# Substitutions in a minibinder against a cysteine dioxygenase family protein

The target was a cysteine dioxygenase family protein from the Terrabacteria group. Its binding site consisted mostly of loops, with some helical surface, and mixed nonpolar patches with arginines and aspartates.

Target sequence: MHERLHEFVDAVGRLSAANRSPVDVAAGVAERLHDLIVDCDFLESAHRRTNPSEPCANLVHVAPDRSFSVVSFVWGPGQTTCVHDHVCWCVVGVLEGSEEETRYRLMGDAGGSWLEPGERRRLYPGEVCVLVPPDEDVHQVRNVGDDVAISIHVYGADIERLGTSINRRFSDLPMHAPGERSGAPQRWRQRPPA

Starting minibinder, 86 residues: GISEEEKERNRKTLIGFIEEMKRLLQEGNLEGAKRLFQRVLDFAEKHGEDFDAYLRNAFYMVVYQFVRLPKDLGDRESERKARKLL

In silico complex, binder last:
């Protein structure tokens, strides 16, 4: 393990052990992840693997107490996630290339649920974003560039055991622009009719 | 503190709650999920000061699932208590 990565995971371990809220832990991780990715080329070739059909998740580290994980996501040109939310806090830092993140709100009325797009940002190397459930953690990520992109993801869970940080996928919901359909923000999606 | 054996029992208990919550939500058994969450809160009240980082994060994963339930099916007092923990 690269020395700077070792120092980073030790620091995250101390943050996690300090009995802080998920928001406070994620904020501390974001600060340290920024410092790591702007200052050091720590990522080994074994954690830069690609997949031709989808973004490739490379497991970099699982904390000895299994409280957090570090994953390198490698994005070929045009690769994307579905719109999804998360099981735990997540901190994402762009190491190489760029990624486009679109945030969403889950909306609803008596007739059903839909997605309302929010901020769309192109994130460049050194930039970090934070997602903490249950609010403001619905997003989609795409590599809209022509080159491979790499982002470092830190999750407040053992992703090796869970297999994914994704809680729900919203690929089947309609999309409406802000103001296009009257409704209210909600945390749940309505069940489809039988 | 508590013994390593007690920590392992608490880990198994909380993991069991997480797995059962997942099953209840997948089945659409929202009343069962609500009842299970009360047991999770009782467990955390009794043992929460002894949670290590793993157990605390696992507990938050259950809390996130509960606060995502429909408001008209949720227990507003339990939701209020859960949000204080976040």
């Amino acid at each position: 393990m690269h020395e700077r990565l070792h120092e980073f995971v030790d620091a995250v371990g101390r943050l996690s052990a300090a009995n802080r809220s998920p928001v406070d832990v994620a904020a501390g991780v974001a600060e340290r992840l920024h410092d790591l990715i702007v200052d050091c080329d720590f990522l080994e070739s074994a954690h830069r693997r690609t997949n031709p059909s989808e973004p490739c998740a490379n497991l970099v580290h699982v904390a000895p107490d299994r409280s957090f994980s570090v994953v390198s996501f490698v994005w070929g040109p045009g690769q994307t996630t579905c719109v999804h939310d998360h099981v735990c806090w997540c901190v994402v830092g762009v190491l190489e290339g760029s990624e486009e993140e679109t945030r969403y709100r889950l909306m609803g009325d008596a007739g059903g649920s839909w997605l309302e797009p929010g901020e769309r940002r192109r994130l460049y190397p050194g930039e970090v974003c934070v997602l903490v459930p249950p609010d403001e953690d619905v997003h989609q990520v795409r590599n809209v560039g022509d080159d491979v992109a790499i982002s470092i993801h830190v999750y407040g869970a053992d992703i090796e055991r869970l297999g994914t940080s994704i809680n729900r996928r919203f690929s089947d919901l309609p999309m409406h622009a802000p103001g296009e359909r009257s409704g209210a923000p909600q945390r749940w999606r309505q069940r489809p009719p039988a | 503190g508590i013994s390593e054996e007690e920590k392992e029992r608490n880990r198994k208990t909380l993991i069991g709650f997480i797995e059962e919550m997942k099953r209840l939500l997948q089945e659409g058994n929202l009343e069962g999920a609500k009842r299970l969450f009360q047991r999770v809160l009782d467990f955390a009240e009794k043992h929460g000061e002894d949670f290590d980082a793993y157990l605390r994060n696992a507990f938050y994963m259950v809390v996130y699932q509960f606060v995502r339930l429909p408001k008209d099916l949720g227990d507003r007092e339990s939701e209020r208590k859960a949000r204080k923990l976040l």

All structures and changes in binding were predicted by computation, and none was confirmed by measurement.

The starting design, which served as the initial lead, met the target mainly through its third helix. Residues belong to the binder unless identified as the target's.

## Ile18→Leu, Tyr60→Trp, Met61→Ile and Gln65→Arg

Ile18 had no stable contact, Tyr60 lay against target Pro22, Met61 touched target Val87, Ala157 and Leu162, and Gln65 hydrogen-bonded to target Asn167. With these substitutions introduced, binding was predicted to weaken, and they were dropped. Trp60 still met the proline, but Ile61 and Arg65 only grazed the target. Looser packing and the lost hydrogen bond were plausible causes, although neither was isolated.

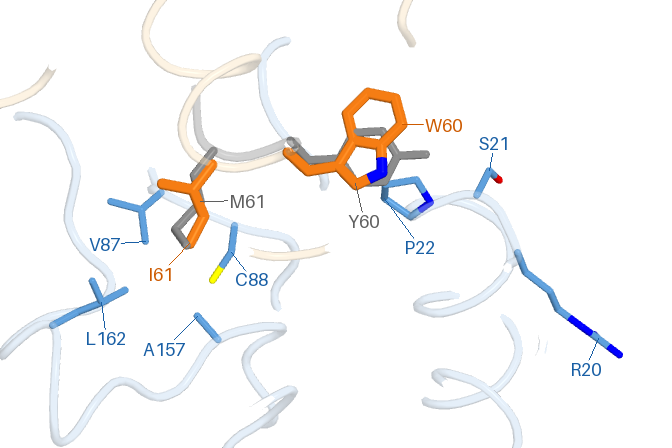
Met61→Ile and Tyr60→Trp near target Pro22, Val87 and Leu162, with old side chains gray, new ones orange and target residues blue. These views use one predicted model apiece and draw its polar contacts as dashes; some don't hold up in repeat predictions, and the text doesn't count them.

## Tyr54→Phe, Tyr60→Asn, Arg68→Ala and Lys71→Met

Tyr54 rested on target Arg66 and hydrogen-bonded to target Arg161, Tyr60 covered target Pro22, and Lys71 brushed target Trp188. Arg68 formed salt bridges with target Asp85 and Asp137 and a hydrogen bond to the backbone of target His86. Compared with the current lead, this candidate showed a large loss of predicted affinity and was set aside. It could not be placed reliably on the target. Removing the Arg68 network may have contributed, but the individual effects were inseparable.

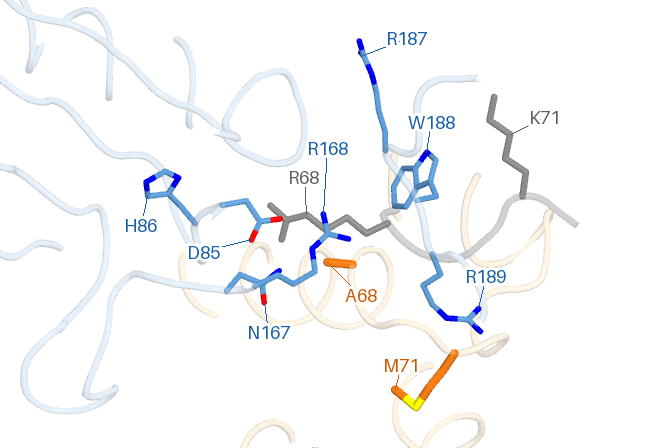
Arg68→Ala and Lys71→Met near target Asp85, His86 and Trp188.

## Tyr54→Phe

This substitution removed only the hydroxyl that bonded to target Arg161. The computed verdict was neutral for binding, and the lead was unchanged. Phe54 still lay against target Arg66, suggesting that the hydrogen bond added little while the ring remained.

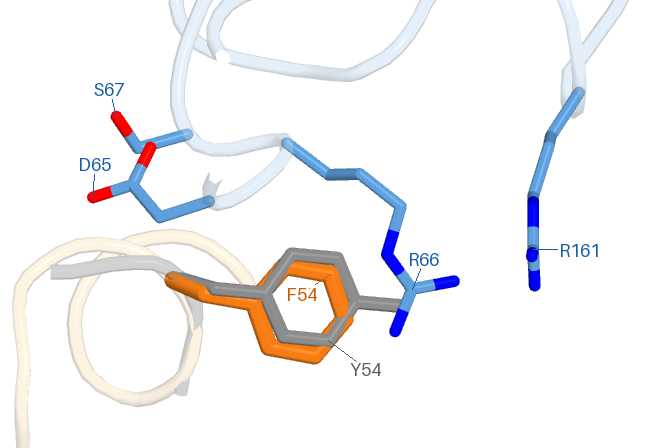
Tyr54→Phe near target Arg66 and Arg161.

## Arg83→Asp

Arg83, in the fourth helix, sat near the like charge of target Arg187. When aspartate was introduced, predicted binding weakened greatly, so arginine was kept. No reliable bound structure emerged to explain this. Although charge reversal might have relieved repulsion, it may also have placed an acid too near target Asp135.

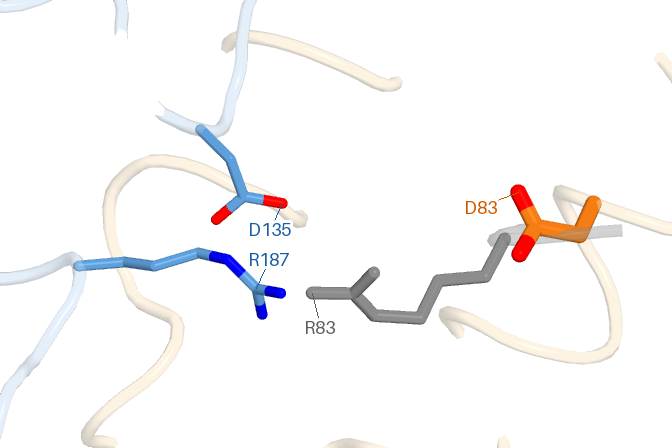
Arg83→Asp, overlaid on the earlier design's pose, near target Asp135 and Arg187.

## Ala53→Asp

Ala53, in the third helix, rested against target Ser16. Relative to the current lead, the aspartate candidate lost much of its predicted affinity and was rejected. Its placement was uncertain, but a charged group would probably be costly to strip of water at such a close contact.

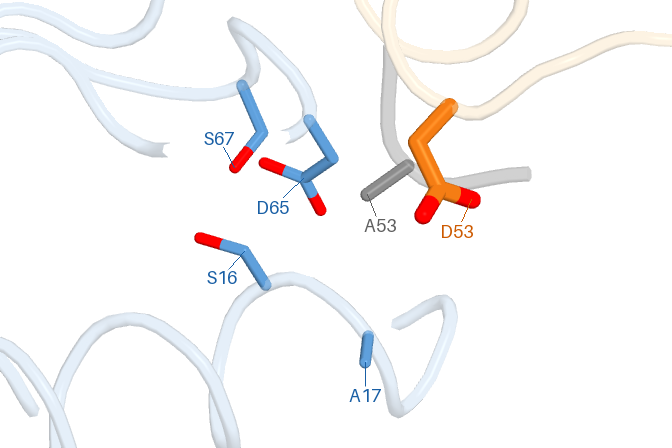
Ala53→Asp near target Ser16, Ala17 and Asp65.

## Tyr54→Met, Asn57→Ser, Gln65→Asn and Arg68→Asn

All four original residues hydrogen-bonded to the target: Tyr54 to Arg161, Asn57 to the backbone of Ser67 and Gly156, Gln65 to Asn167, and Arg68 to the backbone of His86. The combination was computed to be strongly destabilizing for binding and was discarded. No dependable complex was obtained, though the shorter polar side chains may have failed to reach their partners.

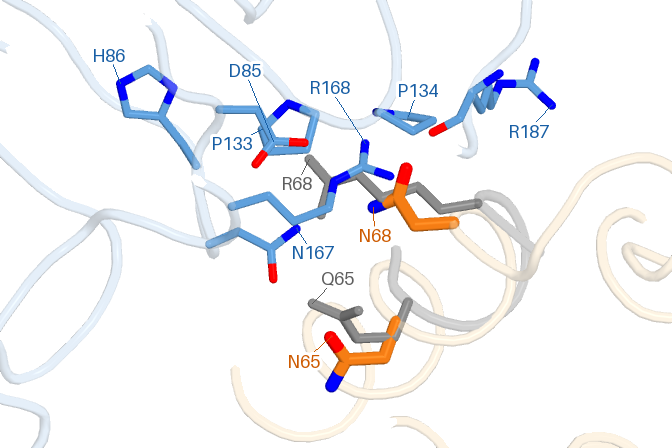
Arg68→Asn and Gln65→Asn, overlaid on the earlier design's pose, near target Asp85, His86 and Asn167.

## Val67→Arg

Val67 touched target Pro134, and its backbone hydrogen-bonded to target Arg187. With arginine here, binding was predicted to weaken sharply, and valine stayed. The bound arrangement was unresolved. A long cationic side chain probably fitted poorly at a compact nonpolar contact beside a target arginine.

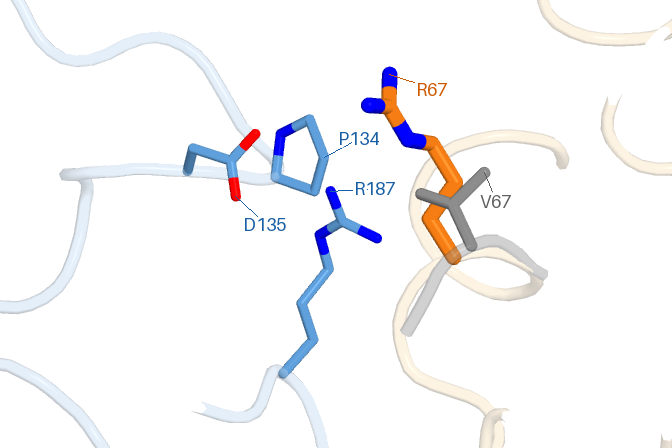
Val67→Arg, overlaid on the earlier design's pose, near target Pro134, Asp135 and Arg187.

## Ala53→Pro

Proline replaced the alanine lying against target Ser16. This candidate showed essentially no change in predicted affinity, and the current lead was retained. Pro53 preserved the contact. Taken with the aspartate result, this suggested that the position accepted compact, uncharged residues.

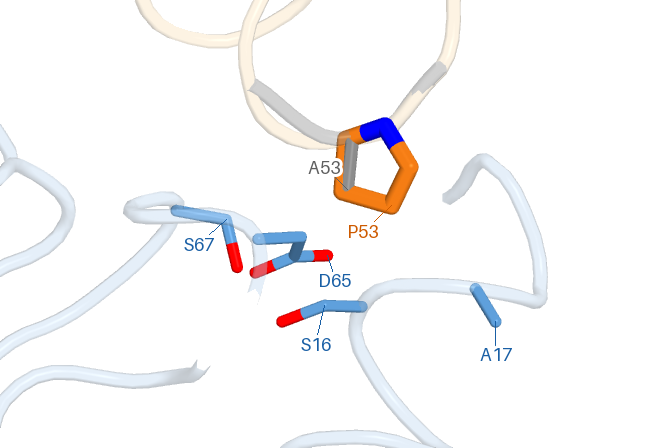
Ala53→Pro near target Ser16, Ala17 and Ser67.

## Arg68→Tyr

Besides pairing with target Asp85 and Asp137, Arg68 lay against target Pro134 and Arg187 and near target Arg168. Tyrosine was predicted to be strongly destabilizing for binding and was not adopted. No trustworthy placement was found, but a bulky neutral ring could have formed no salt bridge in this highly charged region.

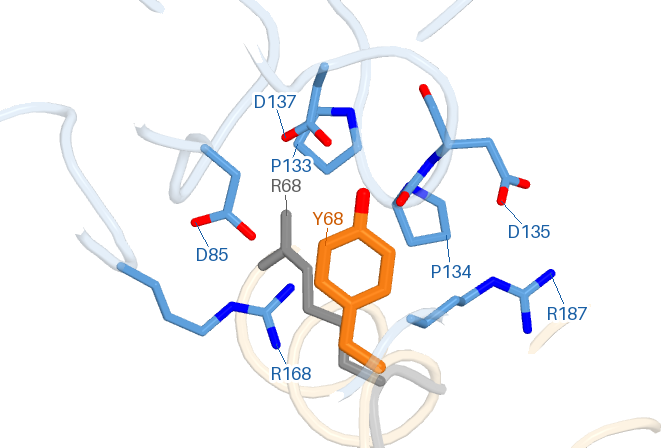
Arg68→Tyr, overlaid on the earlier design's pose, near target Asp85, Asp137 and Arg187.

## Tyr54→Phe, Tyr60→Leu, Val67→Ala and Leu69→Ile

Tyr54, Tyr60 and Val67 rested on target Arg66, Pro22 and Pro134, respectively, while Leu69 skimmed target Trp188. Once these substitutions were introduced, modelled binding weakened greatly, and the lead stood. The first three contacts persisted, but the hydrogen bonds to target Arg161 and Arg187 disappeared, and Ile69 had no stable partner. Because Tyr54→Phe alone had been neutral, the other changes, perhaps the smaller side chains at 60 and 67, were likelier causes.

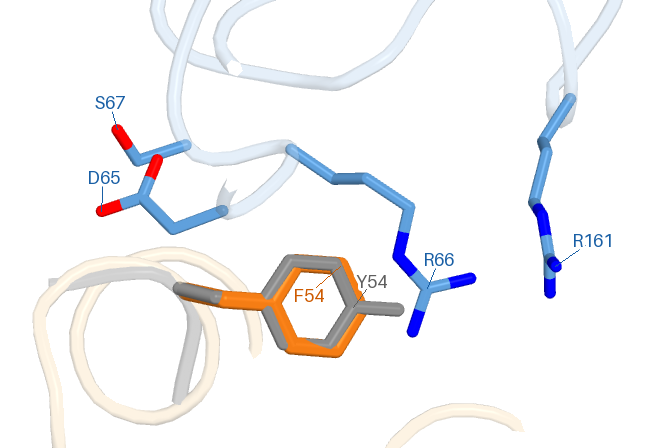
Tyr54→Phe near target Asp65, Arg66, Ser67 and Arg161.

## Arg11→Trp

Arg11, in the first helix, lay close to the like-charged target Arg66. In comparison with the current lead, the tryptophan candidate gained predicted affinity and became the new lead. Trp11 settled against target Arg161 and Leu162, and Glu8 gained a salt bridge with that arginine. Ala53 lost contact with target Ser16, as did Met61 with target Ala157. The gain probably came from exchanging charge repulsion for broad aromatic packing.

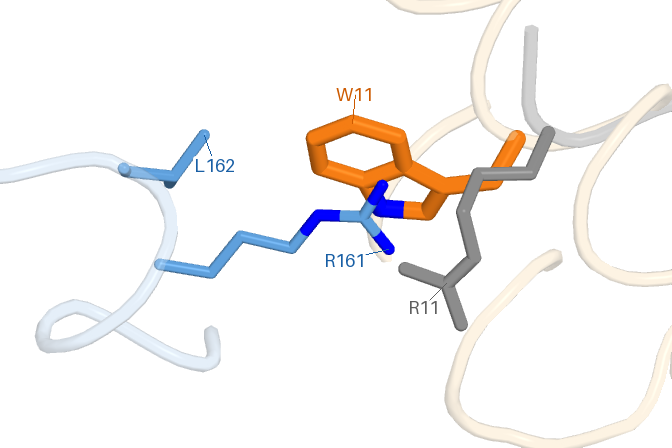
Arg11→Trp near target Arg161 and Leu162, with the old binder overlaid on the new pose.

## Arg68→Glu

In the Trp11 lead, Arg68 still bridged target Asp85 and Asp137. The charge reversal was computed to be neutral for binding and was not carried forward. Glu68 paired instead with target Arg187, which lost its bridge to binder Glu79. It also touched target Pro134 and Trp188, bonding to the latter through its own backbone. With both charges available on the target, a new pairing apparently offset those lost.

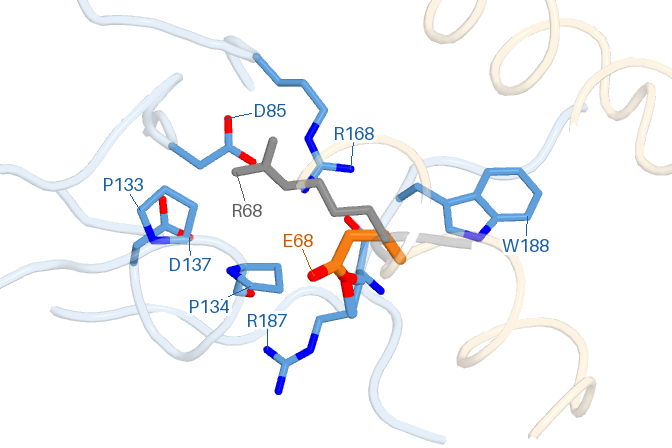
Arg68→Glu near target Asp85, Asp137, Arg187 and Trp188.

## Leu30→Asp, Tyr54→Val, Arg56→Lys and Arg68→Glu

Leu30, in the second helix, grazed target Trp188, and Arg56 hydrogen-bonded to target Asn19 and the backbone of target Ser16. Tyr54 and Arg68 held their earlier contacts. With this set introduced, binding was expected to weaken greatly, and the lead was kept. Val54 made no bond to target Arg161, Lys56 bonded only to target Asn19, and Asp30 scarcely reached target Arg191. Glu68 formed no salt bridge this time, so accumulated polar losses may have been responsible.

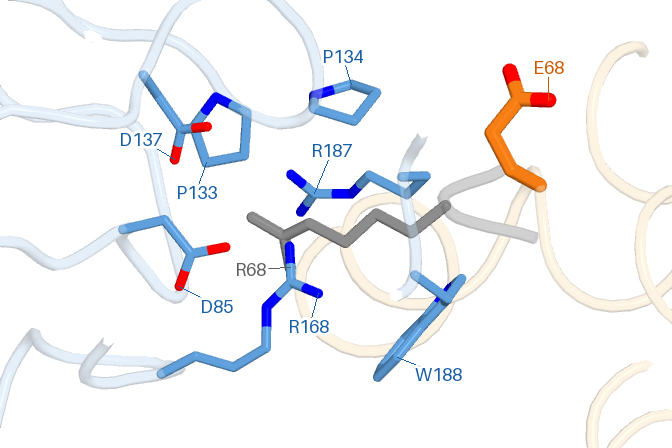
Arg68→Glu near target Pro134, Arg187 and Trp188.

## Glu8→Asp, Trp11→Lys, Glu27→Trp and Arg83→Trp

Glu8 and Trp11 engaged target Arg161, the Glu27 backbone bonded to target Arg191, and Arg83 now paired with target Asp135. Against the current lead, this candidate showed a large loss of predicted affinity and was dropped. The binder shifted, Asp8 and Trp27 had no lasting contacts, and Trp83 lay on target Pro134. Lys11 restored a positive charge near target Arg66. Undoing the Trp11 packing probably contributed, alongside the lost salt bridges.

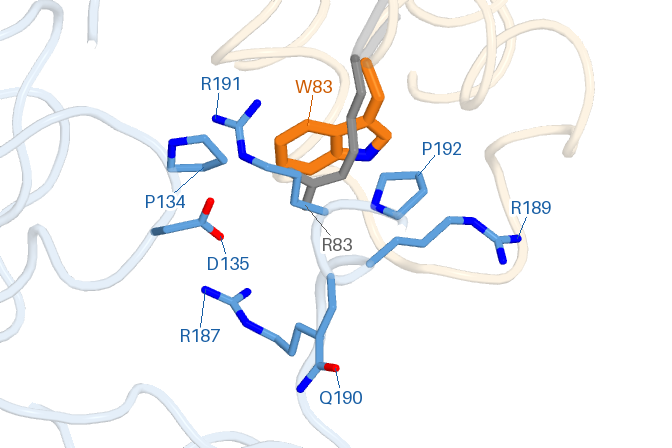
Arg83→Trp near target Pro134, Asp135 and Arg187.

## Glu8→Asp, Ile18→Phe, Tyr64→Glu and Asp72→Glu

Glu8 paired with target Arg161, and Tyr64 covered target Val87, Pro133 and Pro134, whereas Ile18 and Asp72 had no stable contacts. The predicted verdict was stabilizing for binding, and this candidate became the lead. Asp8 kept the salt bridge, Phe18 reached target Val87, and Glu64 touched only target Pro133. Glu72 paired with target Arg168, lay along target Gln186 and Arg187, and bonded to the latter's backbone. Greater reach at 18 and 72 plausibly helped, although no substitution was tested alone.

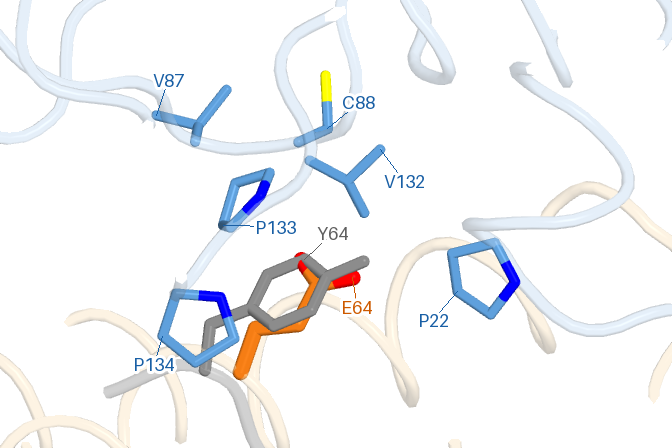
Tyr64→Glu near target Val87, Pro133 and Pro134.

## The final design and what the target favors

The best design overall carried Glu8→Asp, Arg11→Trp, Ile18→Phe, Tyr64→Glu and Asp72→Glu, and was predicted to bind far better than the start.

Final sequence: GISEEEKDRNWKTLIGFFEEMKRLLQEGNLEGAKRLFQRVLDFAEKHGEDFDAYLRNAFYMVVEQFVRLPKELGDRESERKARKLL

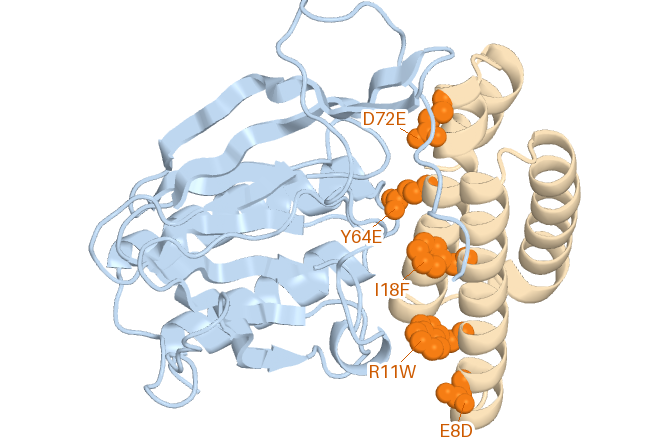
The final complex, with the target pale blue, the binder pale orange and side chains differing from the start as orange spheres.

The predictions favored a third-helix interface supported by the first helix. The clearest preference was for tryptophan over a positive residue at 11, against target Arg161 and Leu162. Nonpolar contacts also came from Phe18, Tyr60, Met61 and Val67, though these were mostly varied in combination. Position 54 accepted tyrosine or phenylalanine, and 53 accepted alanine or proline.

Around this core, the favored design kept hydrogen bonds from Arg56, Asn57 and Gln65. Acids at 8 and 72 faced target Arg161 and Arg168, while Lys71 and Arg83 faced target Asp135. Position 68 appeared to need a salt bridge, supplied by arginine or, in one Trp11 candidate, glutamate. The predictions argued against aspartate at 53 or 83, arginine at 67, tyrosine at 68, and shortening several interface side chains at once.